Nanobody changes against a CHC2-type zinc finger domain

The starting nanobody covers the C-terminal end of a CHC2-type zinc finger domain-containing protein from Alphaproteobacteria. This surface consists of a helix tip, the short turn after it and the end of the chain, flanked by a proline-containing loop. All structures and binding effects here are inferred by computation, not observed.

Target: MTNPAETLKRSLSPERYYTKTLKGCFGKPTRQGWHMWEGLCPFHADTRPGSFVVNKATGAFKCFSCGEQGGDIITFHMKANHVGFLGALKELKGGL

Starting binder: EVQLQASGGGLVQAGGSLRLSCAASGSISSLVRTAWYRQSPGKERELVAKSTRVFITYADSVKGRFTISNDAAKNTVDLQMNSLKPEDTAVYYCNAIDRKGRRYYSEENSVWGQGTQVTVSS

Numbering is sequential along each chain, not by an antibody scheme. The binder's Arg33 (CDR1) and Lys50 (CDR2) both hydrogen-bond to the target's Asn81 and form salt bridges with its Glu91. The binder's Val32, Ile97 and Tyr104 gather around the target's His82. Each mutant is compared with the reference, the best design up to that point, and all changes are in the binder.

Mutant 1. T52K/Y105G alters Thr52 in CDR2, which grazes the target's Ala80 and Asn81, and Tyr105 in CDR3, which lies against its Met78 and Lys79. The prediction is a far worse binder. No reliable bound structure emerges. Glycine gives up the ring's packing, and lysine may crowd the helix tip, but the two effects cannot be separated.

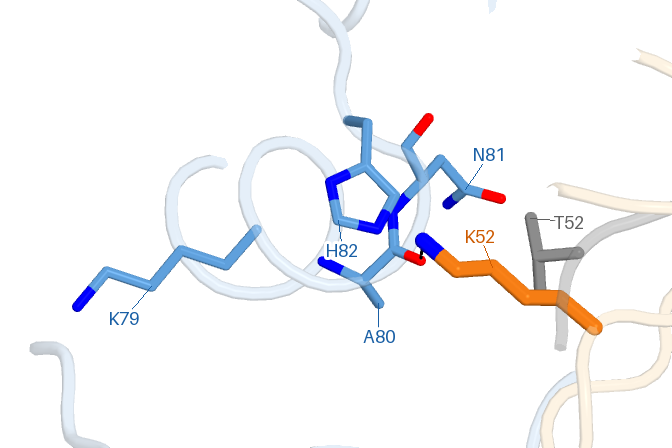
T52K near the target's Lys79, Ala80, Asn81 and His82, with the old side chain gray, the new one orange and target residues blue. Each close-up shows one of several predicted models, with close polar atoms joined by dashes; a bond that most other predictions lack is treated as absent in the text.

Mutant 2. V54P/S106G replaces Val54 in CDR2, which rests on the target's Pro42, and Ser106 in CDR3, which has no lasting contact. This mutant is expected to bind more weakly than the reference. Its placement is uncertain. Proline restricts the backbone while glycine loosens it, so either may disturb the shape of its loop.

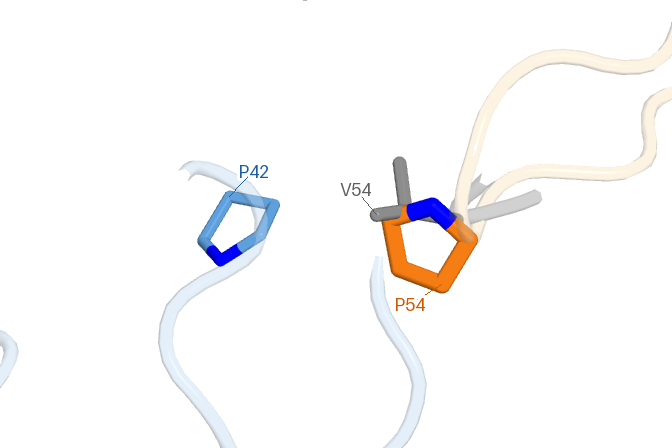
V54P beside the target's Pro42.

Mutant 3. R33Y/Y58K/Y104R changes Arg33, partner of the target's Asn81 and Glu91; Tyr58 in CDR2, at the edge of its Leu96; and Tyr104, which covers its Lys79 and His82. With these changes, predicted binding is weakened. There is no dependable model of the complex. Tyrosine cannot keep the salt bridge, a plausible cost, although the other changes may contribute.

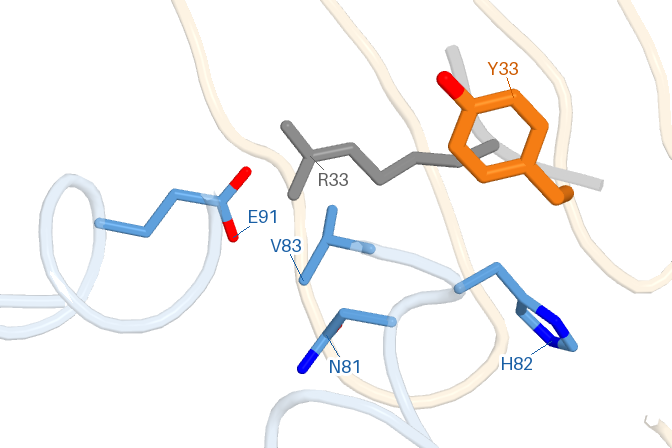
R33Y with the target's Asn81, His82, Val83 and Glu91.

Mutant 4. V32Q/K50E/Y104F replaces Val32 and Tyr104, both against the target's His82, and Lys50, which bonds to its Asn81, Glu91 and Leu96 backbone. This leaves a much weaker binder in the prediction. The binding geometry is unresolved. Charge reversal at position 50 is the likeliest cause, since glutamate would repel Glu91 and cannot donate the lysine's hydrogen bonds.

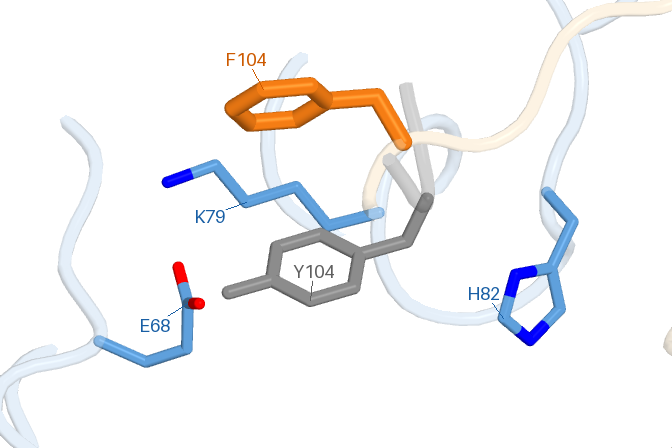
Y104F laid onto the earlier design's pose, with the target's Glu68, Lys79 and His82.

Mutant 5. V54A/I56T/Y58F falls within CDR2, where Val54 meets the target's Pro42, Ile56 has no regular partner and Tyr58 brushes the target's Leu96. The computed verdict is a better binder, and all three changes enter the reference. Ala54 still rests on Pro42, Thr56 stays clear and Phe58 still brushes Leu96, so these contacts do not explain the gain. In the new reference, Lys50 also bonds to the target's His77, Tyr105 lies on its Val83, and Tyr104 only skims its His82.

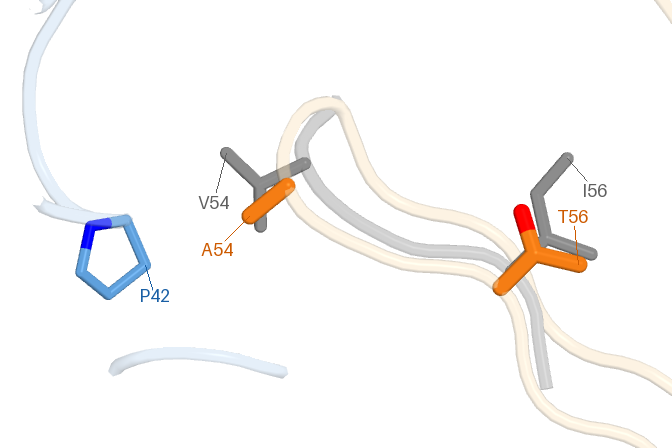
V54A/I56T with the target's Pro42.

Mutant 6. R33W/Y105F changes Arg33, bonded to the target's Asn81 and Glu91, and Tyr105, on its Val83. This mutant is predicted to show much weaker binding than the reference. It settles into no convincing position. Phenylalanine keeps the ring at 105, so suspicion falls mainly on the bulky, uncharged tryptophan, though the lost hydroxyl may also matter.

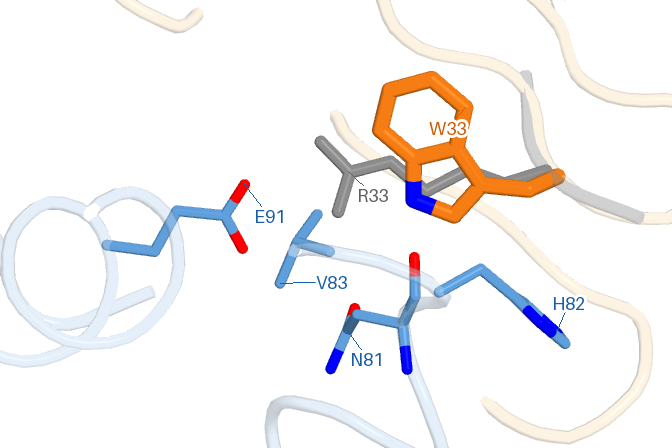
R33W laid onto the earlier design's pose, with the target's Asn81, His82, Val83 and Glu91.

Mutant 7. R33N/K50Q/Y105R replaces both binder residues that pair with the target's Asn81 and Glu91, plus the tyrosine on its Val83. When these changes enter the reference, modelled binding is greatly weakened. No arrangement is trustworthy. Amides can form hydrogen bonds but not salt bridges, which suggests that polarity alone is insufficient at 33 and 50, although Arg105 may share the blame.

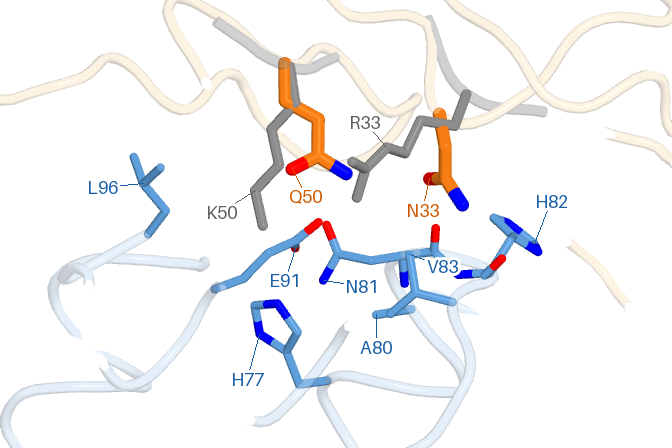
R33N/K50Q laid onto the earlier design's pose, with target residues including His77, Asn81, Glu91 and Leu96.

Mutant 8. R53Y/F55Y acts on CDR2, where Arg53 bonds to the backbone of the target's Pro42 and His44, and Phe55 nestles among its Thr21, Leu22, Ala80 and Asn81. The pair leaves a weaker predicted binder. Tyr53 lies against His44 and Ala45 and bonds to the Ala45 backbone. Tyr55 keeps most of the packing and hydrogen-bonds to Asn81, which the binder's Thr52 now also contacts. These gains may not repay the loss of arginine's backbone bonds or the cost of taking a hydroxyl out of water.

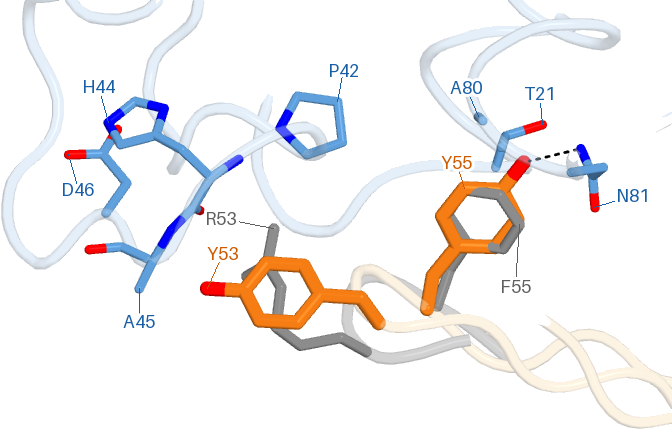
R53Y/F55Y with target residues including Thr21, Pro42, His44, Ala45 and Asn81.

Mutant 9. R33Y/T56I/S110T changes Arg33, the partner of the target's Asn81 and Glu91, and two residues without persistent contacts, Thr56 and Ser110 (CDR3). The prediction is a worse binder. The nanobody shifts: Tyr33 lands on the target's His82, Ile56 meets its Lys23, and Thr110 stays clear. The binder's Val32 moves from His82 to His44 and Ala45, its Thr52 reaches Pro42, and its framework Leu47 leaves Glu91 and Leu96. Arg33 therefore seems to help hold the binder in register.

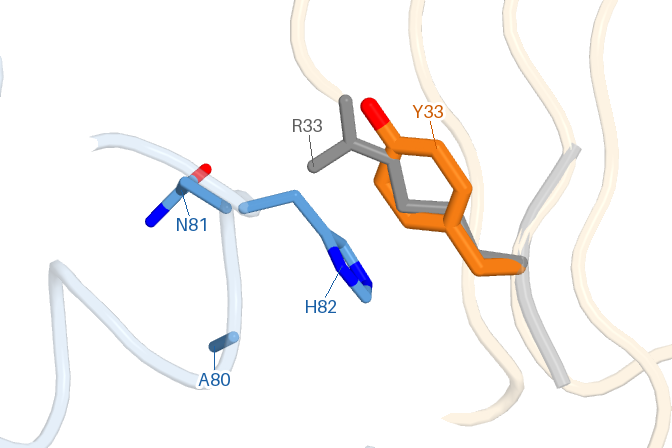
R33Y with the old binder laid onto the new pose, beside the target's Ala80, Asn81 and His82.

Mutant 10. R33E/I97A replaces Arg33, which faces the target's Asn81 and Glu91, and Ile97 in CDR3, which presses on its His82. This mutant is expected to bind far more weakly than the reference. Its docking is uncertain. Glutamate probably turns attraction to Glu91 into repulsion, while alanine may leave a gap beside the histidine.

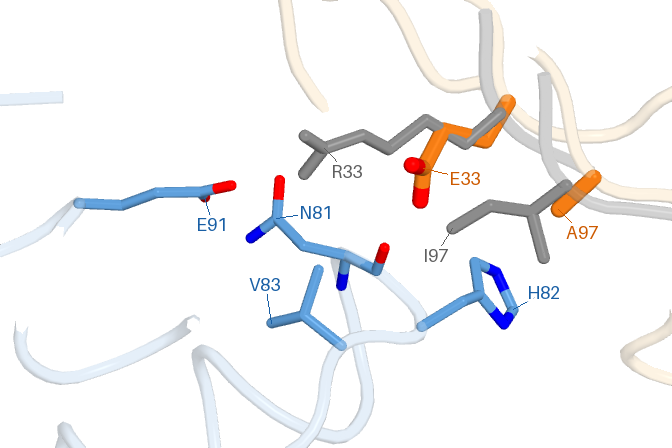
R33E/I97A laid onto the earlier design's pose, with the target's Asn81, His82, Val83 and Glu91.

Mutant 11. T52K/R99L/Y104Q changes Thr52, which grazes the target's Ala80 and Asn81; Arg99 in CDR3, which has no settled contact; and Tyr104, which skims the target's His82. With these in place, predicted binding is sharply weakened. No credible complex results. The old contacts are too light to explain this, but T52K recurs from mutant 1, hinting that a long cation fits poorly there.

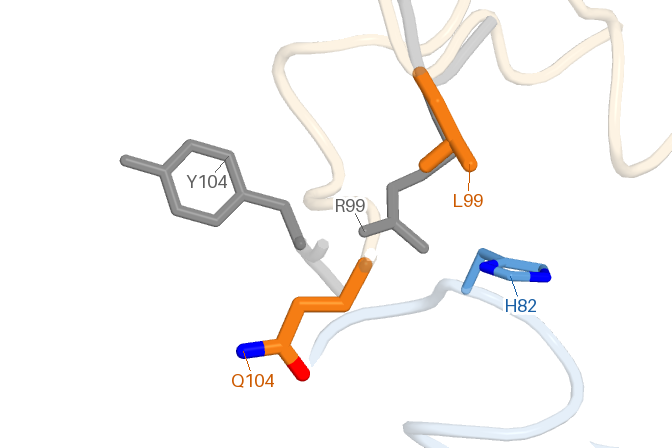
R99L/Y104Q laid onto the earlier design's pose, near the target's His82.

Mutant 12. R33Y/F55R/Y105S replaces Arg33 at the target's Asn81 and Glu91, Phe55 among its Thr21, Leu22, Ala80 and Asn81, and Tyr105 on its Val83. The result is a much weaker binder in the model. Its position is poorly defined. The predicted loss exceeds that of the earlier R33Y mutants, perhaps because both rings go and a charge enters a largely nonpolar site.

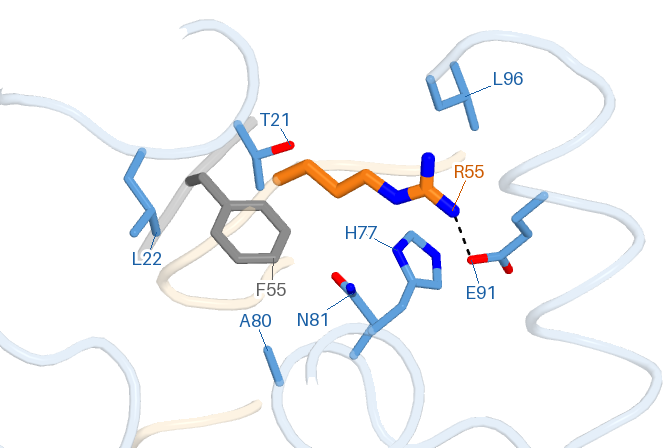
F55R with target residues including Thr21, Leu22, Ala80 and Asn81.

Mutant 13. V32S/Y105S changes Val32, against the target's His82, and Tyr105, against its Val83. The computed verdict is a far worse binder. Ser32 still contacts His82, but Ser105 only brushes the target's Gly84, and the binder's Arg33 loses its hydrogen bond to Asn81. Nonpolar packing at these positions may support the polar contacts nearby.

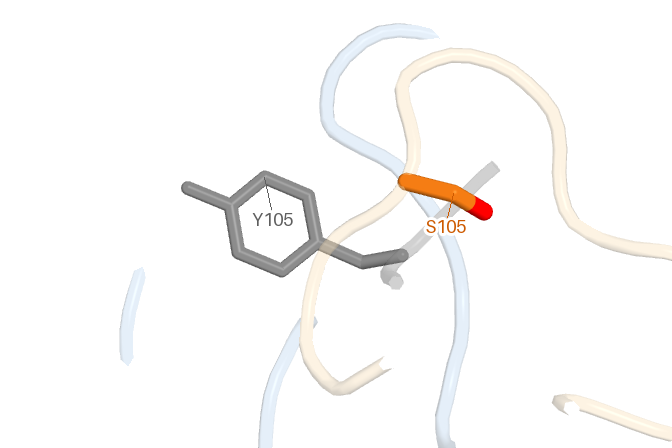
Y105S with the old binder laid onto the new pose, and no target residue close enough to draw.

Mutant 14. I97F/S106Q alters Ile97, which presses on the target's His82, and Ser106, now lightly touching its His82 and Val83. This mutant is predicted to show weaker binding than the reference. Phe97 only skims His82, and Gln106 has no steady partner. The binder's Arg33 trades its Asn81 contacts for a bond to that residue's backbone and packing on Val83. Its Lys50 loses the Leu96 backbone bond, and its Phe55 gains the target's Phe76. The larger side chains apparently fit less well and unsettle the polar center.

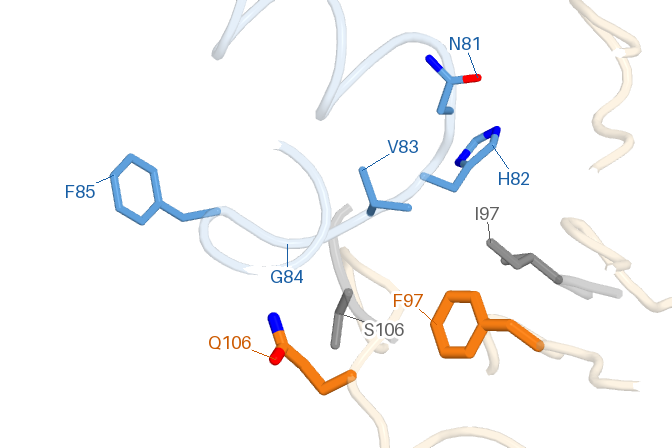
I97F/S106Q with the target's Asn81, His82, Val83, Gly84 and Phe85.

Mutant 15. R102V/Y104L changes two CDR3 residues: Arg102, without a lasting contact, and Tyr104, which skims the target's His82. When they are introduced, predicted binding is greatly improved, and both join the reference. Val102 just reaches His82 and Leu104 just reaches the target's Lys79, while the binder's Lys50 stops packing on Asn81. The main gains lie further along CDR3: Ser106 forms a backbone-to-backbone hydrogen bond with the target's Gly84, and Glu107 bonds to the backbone of its Phe85 and Leu86. The pair probably lets the loop settle against the start of that helix, where exposed backbone amides suit a carboxylate. Neither change can be credited alone.

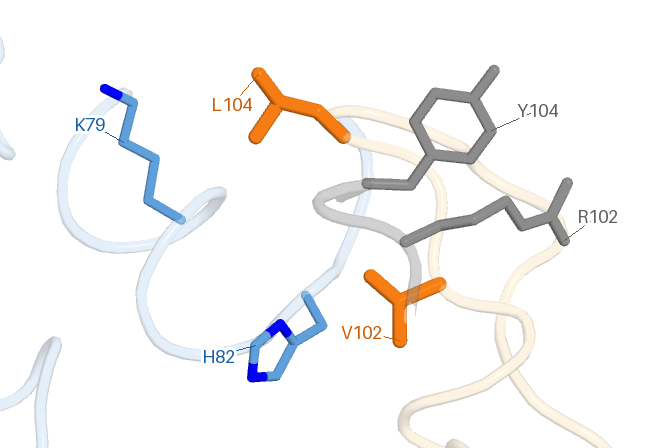
R102V/Y104L with the target's Lys79 and His82.

Mutant 16. V32A/F58I/A59F replaces Val32, on the target's His82, and the CDR2 residues Phe58 and Ala59, both at the fringe of its Leu96. This leaves a far weaker predicted binder. No bound structure is reliable. Alanine may cover His82 too thinly, or the reshaped end of CDR2 may clash near Leu96.

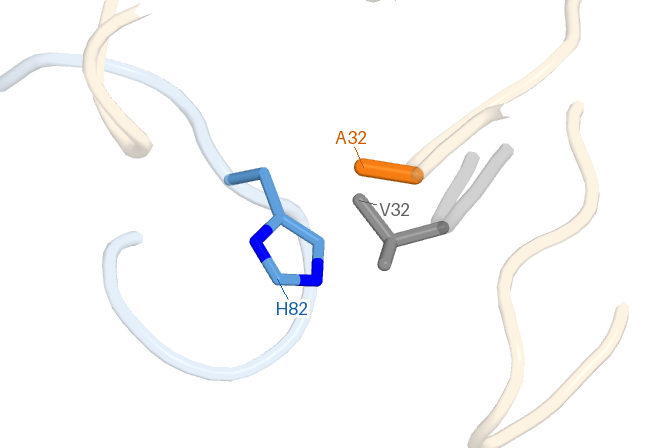
V32A beside the target's His82.

The best design overall is mutant 15, which carries V54A/I56T/Y58F/R102V/Y104L. It is predicted to bind far better than the starting nanobody, and its interface is modelled with confidence.

Final binder: EVQLQASGGGLVQAGGSLRLSCAASGSISSLVRTAWYRQSPGKERELVAKSTRAFTTFADSVKGRFTISNDAAKNTVDLQMNSLKPEDTAVYYCNAIDRKGVRLYSEENSVWGQGTQVTVSS

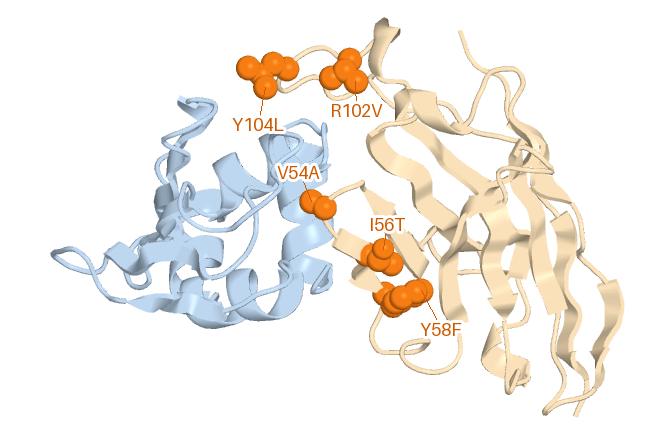
The final complex, with the target pale blue, the binder pale orange and side chains that differ from the start as orange spheres.

The predictions favor long, positive side chains at binder positions 33 and 50, facing the target's Asn81 and Glu91. Around these they favor nonpolar packing: Val32 and Ile97 on the target's His82, Phe55 by its Thr21 and Ala80, Tyr105 on its Met78 and Lys79, and Leu47 and Thr57 on its Leu96. At the edges, the target's backbone offers hydrogen bonds, to the binder's Arg53 at Pro42 and His44, to Asn109 at His82, and to Ser106 and Glu107 from Gly84 through Gly87. The favored design has alanine at 54 and aliphatic residues at 102 and 104, all making little or modest contact. Its framework Lys63 lies near the target's Lys20, a possible repulsion that remains untested.

The predictions disfavor neutral or acidic residues at 33 and 50, lysine at 52, proline at 54, and replacing Val32, Phe55, Ile97 or Tyr105 with any of the residues tried. Every mutant combines several changes, so these preferences are inferred from combinations and are firmest where they recur, at 32, 33 and 105.